A tyrosine sits on a β-strand of this target, a PqqD family peptide modification chaperone from Actinomycetota, offering its ring to a binder's side chains and its backbone to a partner strand. Beside the strand, helices present a mix of greasy and charged residues. The binder is a nanobody, numbered sequentially along its chain rather than by an antibody scheme.

Target: MKTADDRAVEWVDDEAVVLNPETGDLHYLNAQAAIVYALILEHGYEGGLAEARRMFGAEKGFEGQLAELLADMVERGLLVDG

Starting nanobody: QVQLQESGGGLVQAGGSLRLSCAASGSTSSINAMGWYRQAPGKEREFVAGIFRRGGTFYADSVKGRFTISRDNDTVYLQMNSLKPEDTAVYYCAADLSRYIVSVDSFDYWGQGTQVTVSS

All structures and binding changes here are computed predictions, not observations.

The nanobody's CDR3 runs along the target strand, with Y100, V102 and V104 making backbone hydrogen bonds to target N30, Y28 and L26. Its R99, Y100 and I101 reach the helices, while F52 and F58 of CDR2 rest on target Y28. Each round mutates the working design, the best so far, and is compared with it.

## Round 1: S98L + I101V

Carrying S98L + I101V, the nanobody is predicted to bind far more weakly. S98 hydrogen-bonds to target R76, and I101 nestles against target L29, D72, M73 and R76. Leucine has no hydroxyl and valine fills less space, so either could be responsible. The variant has no reliable placement from which to read new contacts.

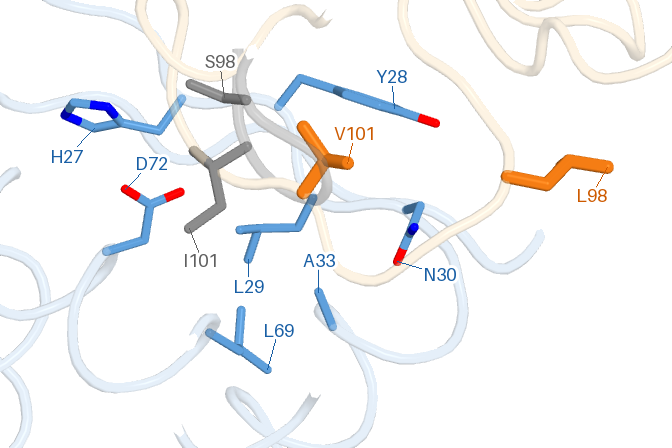
I101V + S98L near target L29, L69 and D72, with old side chains gray, new ones orange and target residues blue. Here and below, any dashes link polar atoms that lie close in one sampled model; the description keeps to bonds found in a majority of the models.

## Round 2: F52L + T57R + I101L

The modelled interaction between the target and the F52L + T57R + I101L variant suffers badly, with no trustworthy pose. T57 only grazes the target, but F52 lies across target Y28, L29 and N30. Losing that ring may hurt, as may moving the branch point of I101.

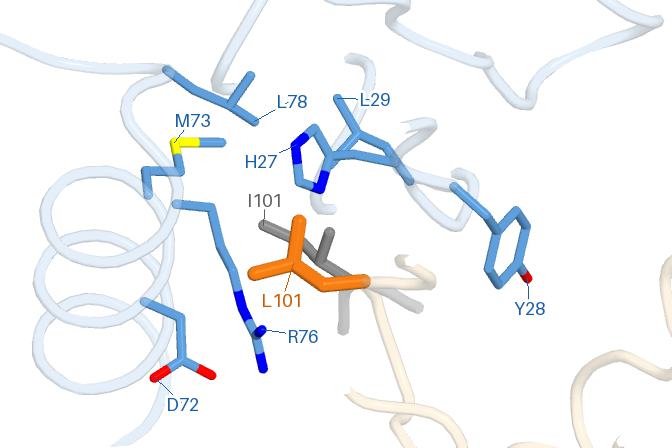
I101L beside target L29, M73, R76 and L78.

## Round 3: T57Y + I101Q

In terms of predicted binding, T57Y + I101Q is a large step backward, and the docking is uncertain. Glutamine puts a polar amide where isoleucine meets target L29 and M73, plausibly a poor trade, though T57Y could contribute.

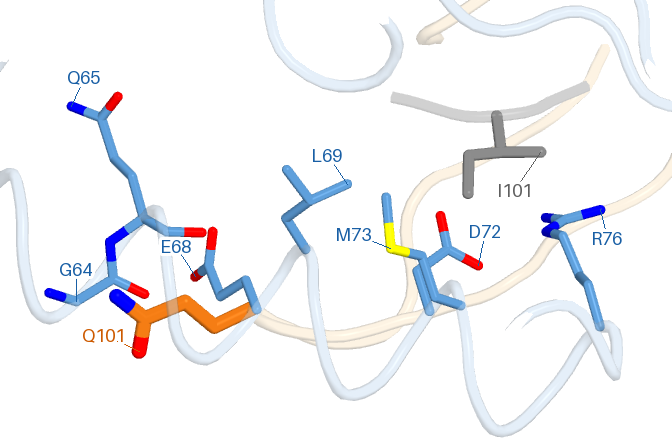
I101Q, overlaid on the earlier pose, near target L69, D72, M73 and R76.

## Round 4: G56E + V104I + S106P

Scoring G56E + V104I + S106P suggests much poorer binding, without a settled pose. The nanobody's G56 lies near target E15, which could repel a glutamate. Proline may also constrain CDR3 just beyond V104, whose backbone pairs with target L26.

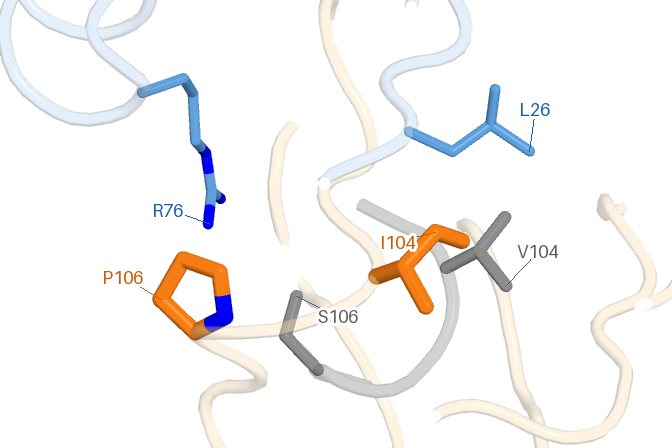
V104I + S106P with target L26 and R76.

## Round 5: Y100L

Per the model, binding after Y100L moves sharply downward, and the nanobody cannot be placed reliably. This time a single mutation is responsible. Y100 lies against target Q32, E68 and L69 and hydrogen-bonds to E68. Leucine could in principle keep the backbone bond to target N30, so the loss probably reflects tyrosine's long, flat, polar-tipped side chain.

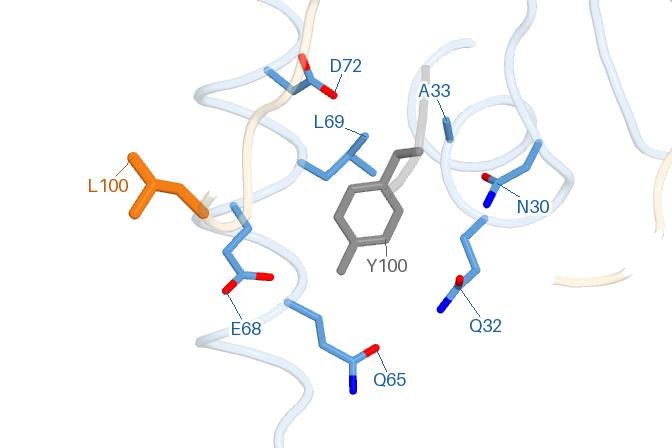
Y100L, overlaid on the earlier pose, among target N30, Q32, E68 and L69.

## Round 6: G56A + F58Y + D105S

With G56A + F58Y + D105S, the nanobody is predicted to bind more strongly. D105 had no stable contact, whereas S105 hydrogen-bonds to target D25 through both backbone and side chain. Removing a negative charge near that aspartate plausibly helps. A56 makes no lasting contact, and Y58 leaves target Y28 to brush V17.

Elsewhere, R54 gains a salt bridge to target E15, V102 settles against Y28, and F52 loses touch with N30. The credit cannot be divided, and all three mutations enter the working design.

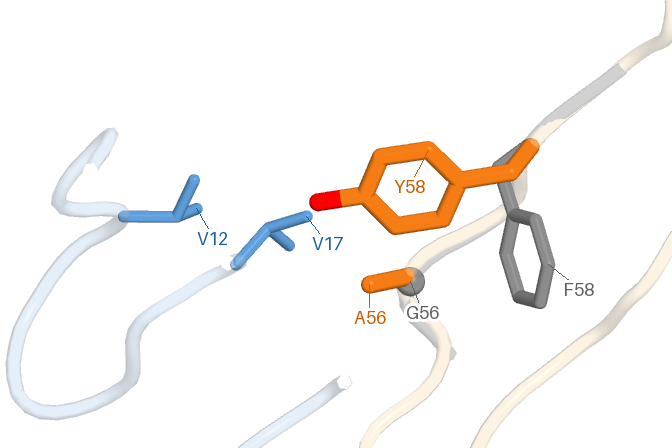
F58Y + G56A near target V12 and V17, with the old binder overlaid on the new pose.

## Round 7: R54Y + S103Q

The predicted interaction with the R54Y + S103Q variant suffers. R54 forms salt bridges with target D14 and E15, while tyrosine hardly reaches E15. Q103 leans on target H27 but loses serine's hydrogen bonds to H27 and R76. S105 also lets go of target D25. New contacts from I101 to target H27 and L78 apparently fail to repay these polar losses.

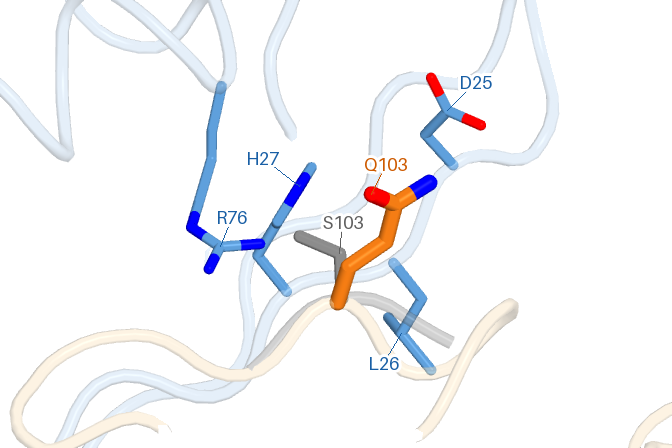
S103Q beside target D25, H27 and R76.

## Round 8: Y100L + S105G

For predicted binding, Y100L + S105G is a major setback, with no dependable pose. Glycine removes the hydroxyl that bonds to target D25, but Y100L was already damaging alone and may be explanation enough.

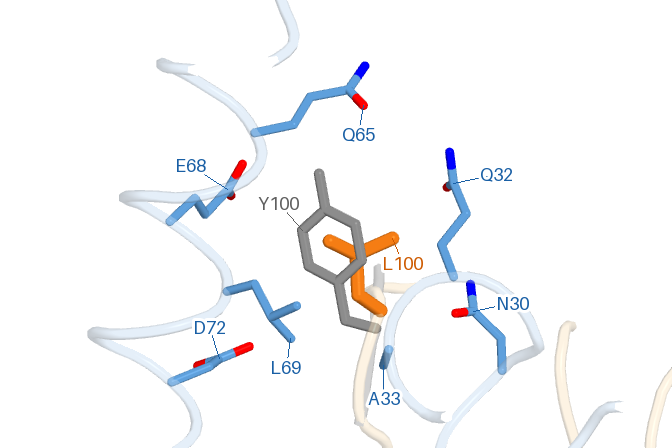
Y100L near target N30, Q32, E68 and L69.

## Round 9: Y100N + V102N + S103Y

Scoring Y100N + V102N + S103Y points to far poorer binding and leaves the placement unresolved. The asparagines replace side chains that cover target L69 and Y28, and a bulky ring replaces the small serine bridging target H27 and R76. Any of these could disrupt the strand pairing.

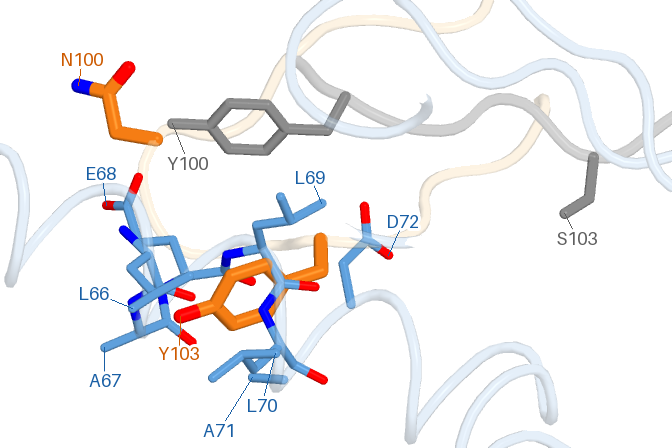
S103Y + Y100N, overlaid on the earlier pose, near target E68, L69 and D72.

## Round 10: R99N + Y100L + I101L

According to the model, binding falls steeply after R99N + Y100L + I101L, and no clear pose emerges. Asparagine cannot reproduce the salt bridge from R99 to target E68. With Y100L present, however, we learn little about the separate cost of either other mutation.

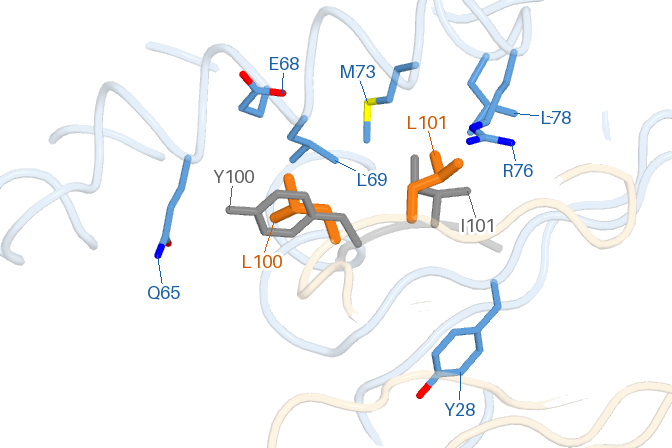
I101L + Y100L among target E68, L69, M73 and R76.

## Round 11: Y100H

Carrying Y100H, the nanobody is probably a much weaker binder, and its modelled position is unreliable. Histidine is aromatic but smaller and more polar than tyrosine. Together with Y100L, this suggests that neither a ring nor greasiness alone is enough to span target Q32, E68 and L69.

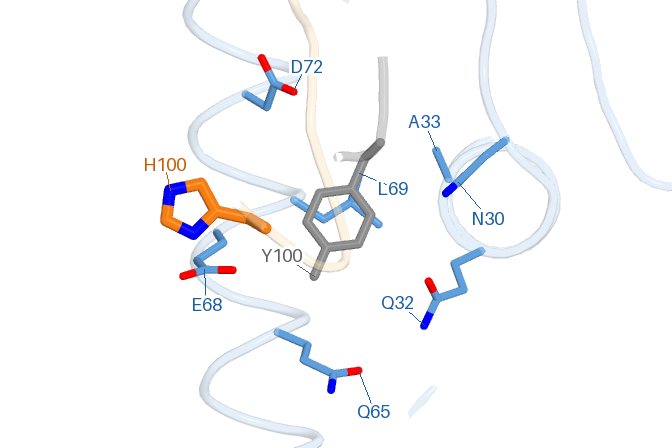
Y100H, overlaid on the earlier pose, among target N30, Q32, E68 and L69.

## Round 12: Y100D + V102F

The computed interaction with the Y100D + V102F variant weakens greatly, with no convincing pose. Aspartate removes the ring and brings a negative charge toward target E68. Phenylalanine might also crowd target Y28, where V102 sits, but that effect is not isolated.

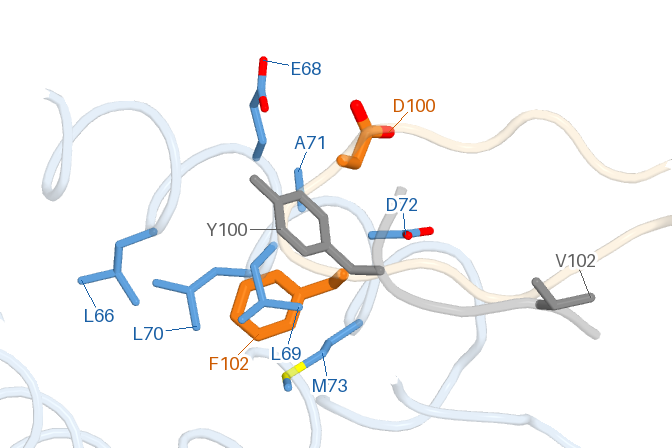
V102F + Y100D, overlaid on the earlier pose, near target E68, L69 and D72.

## Round 13: A56F + Y58I

In terms of predicted binding, A56F + Y58I is an improvement. Where A56 had no lasting contact, F56 lies against target V12, V17 and Y28. I58 presses on V17, which Y58 only skimmed. Covering this hydrophobic patch is the likely benefit, and both mutations join the working design.

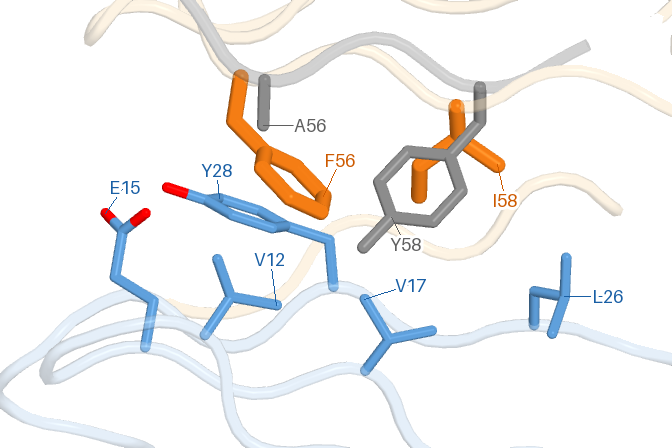
A56F + Y58I with target V12, V17 and Y28.

## Round 14: R54S

Scoring R54S suggests better binding. The nanobody gives up salt bridges to target D14 and E15, and serine hydrogen-bonds to E15 and Y28 instead. Exposed salt bridges often yield little once water is displaced and a flexible arginine is pinned down. A compact donor may fit better here than arginine or round 7's tyrosine. R54S is kept.

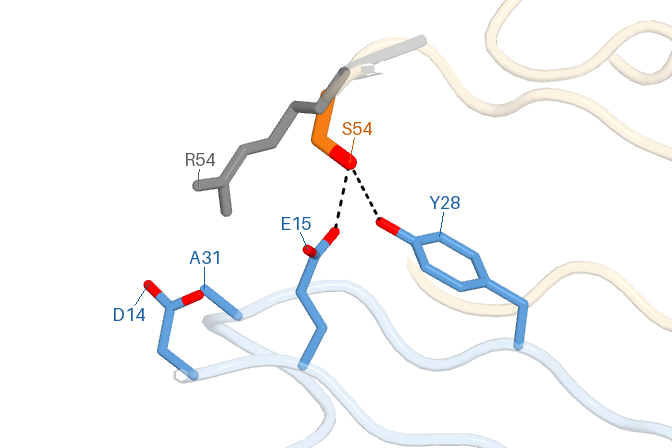
R54S beside target D14, E15 and Y28.

## Round 15: F56M + V104L

Per the model, binding after F56M + V104L moves upward. M56 keeps target V12 and Y28 but loses V17, and L104 retains valine's backbone bond and side-chain contact with target L26. S105 loses its bonds to target D25. These contacts do not explain the gain, though a closer hydrophobic fit is possible. Both mutations are carried forward.

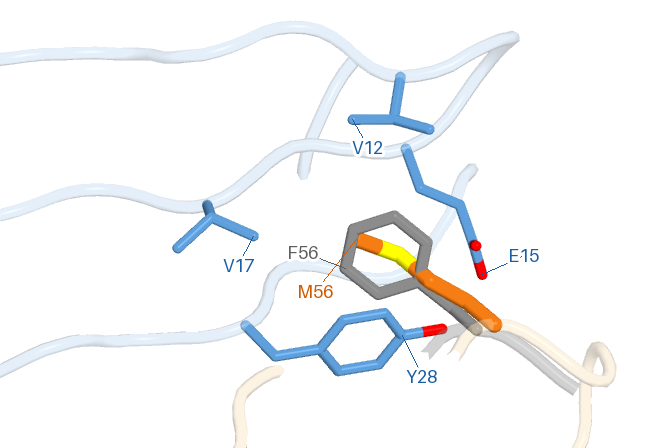
F56M near target V12, V17 and Y28.

## Round 16: F52S + L104F

With F52S + L104F, the nanobody is expected to bind far more weakly. S52 still touches target Y28, F104 adds Y28 to its hold on L26, and M56 gains target V17, so the contacts alone do not account for the drop. Serine may cover Y28 much less well than a ring, or F104 may crowd it.

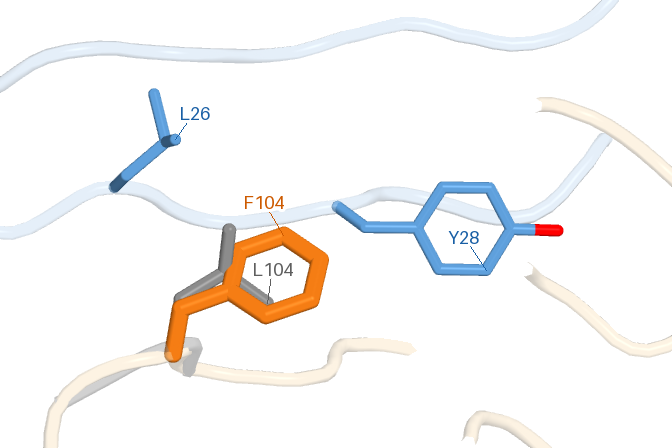
L104F with target L26 and Y28.

## Round 17: I101Y + S103Y + S105D

The modelled interaction with the I101Y + S103Y + S105D variant suffers heavily, and its pose is uncertain. The tyrosines may be too large for the spaces that I101 and S103 occupy beside target R76. Aspartate also restores a negative charge near target D25.

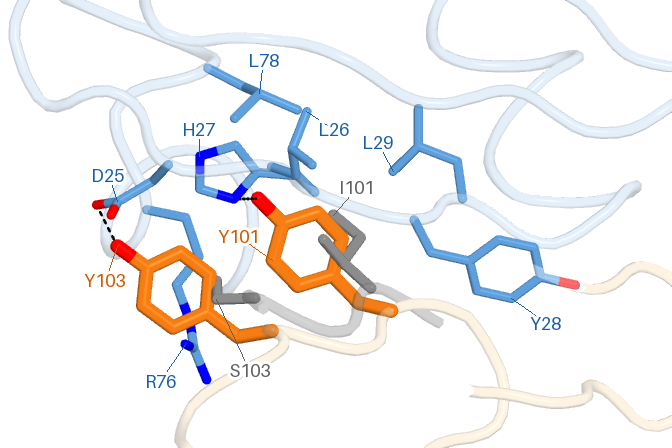
I101Y + S103Y near target H27, L29, R76 and L78.

## Round 18: F52S + S98Q + I101W

For predicted binding, F52S + S98Q + I101W is a long step backward, without a credible pose. It strips the ring from target Y28, lengthens the serine that bonds to target R76, and may overfill the pocket by target L29, L69 and M73. No single cause can be picked out.

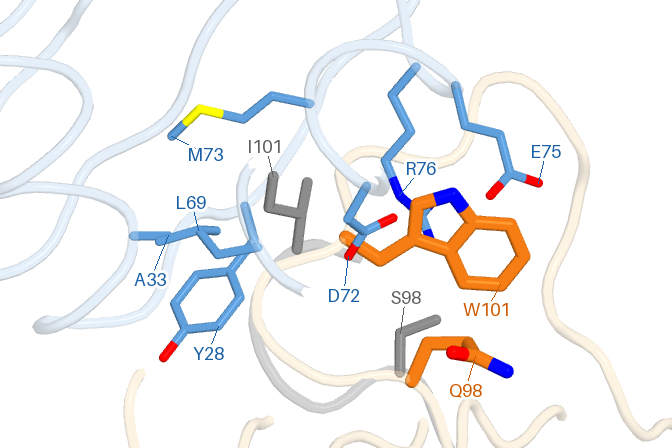
I101W + S98Q, overlaid on the earlier pose, near target L69, M73 and R76.

## The final design

The best design comes from round 15 and carries R54S + G56M + F58I + V104L + D105S relative to the start. It is predicted to bind far better than the starting nanobody, with a confidently modelled interface.

Final nanobody: QVQLQESGGGLVQAGGSLRLSCAASGSTSSINAMGWYRQAPGKEREFVAGIFRSGMTIYADSVKGRFTISRDNDTVYLQMNSLKPEDTAVYYCAADLSRYIVSLSSFDYWGQGTQVTVSS

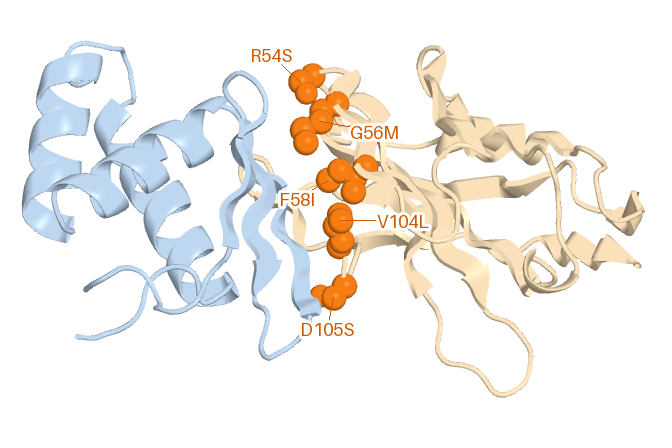
The final complex, with the target pale blue, the binder pale orange and side chains that differ from the start as orange spheres.

## What this target wants

The predictions favor a CDR3 that pairs with target L26, Y28 and N30 through the backbones of binder positions 104, 102 and 100. Tyrosine at 100 has the clearest support, since leucine and histidine each sharply reduce predicted binding on their own. I101 fills the neighboring pocket, and every variant replacing it fares much worse, though always alongside other mutations. The favored designs also keep R99 for target E68, serines at 98 and 103 for target R76, and aliphatic side chains at 102 and 104.

In CDR2, the predictions favor F52 against target Y28, a small hydrogen-bond donor at 54 for target E15, and hydrophobic side chains at 56 and 58 over target V12, V17 and Y28. They argue against shrinking Y100 and, more tentatively, against bulky rings at binder positions 101 to 104 or acidic side chains facing target E15, D25 and E68.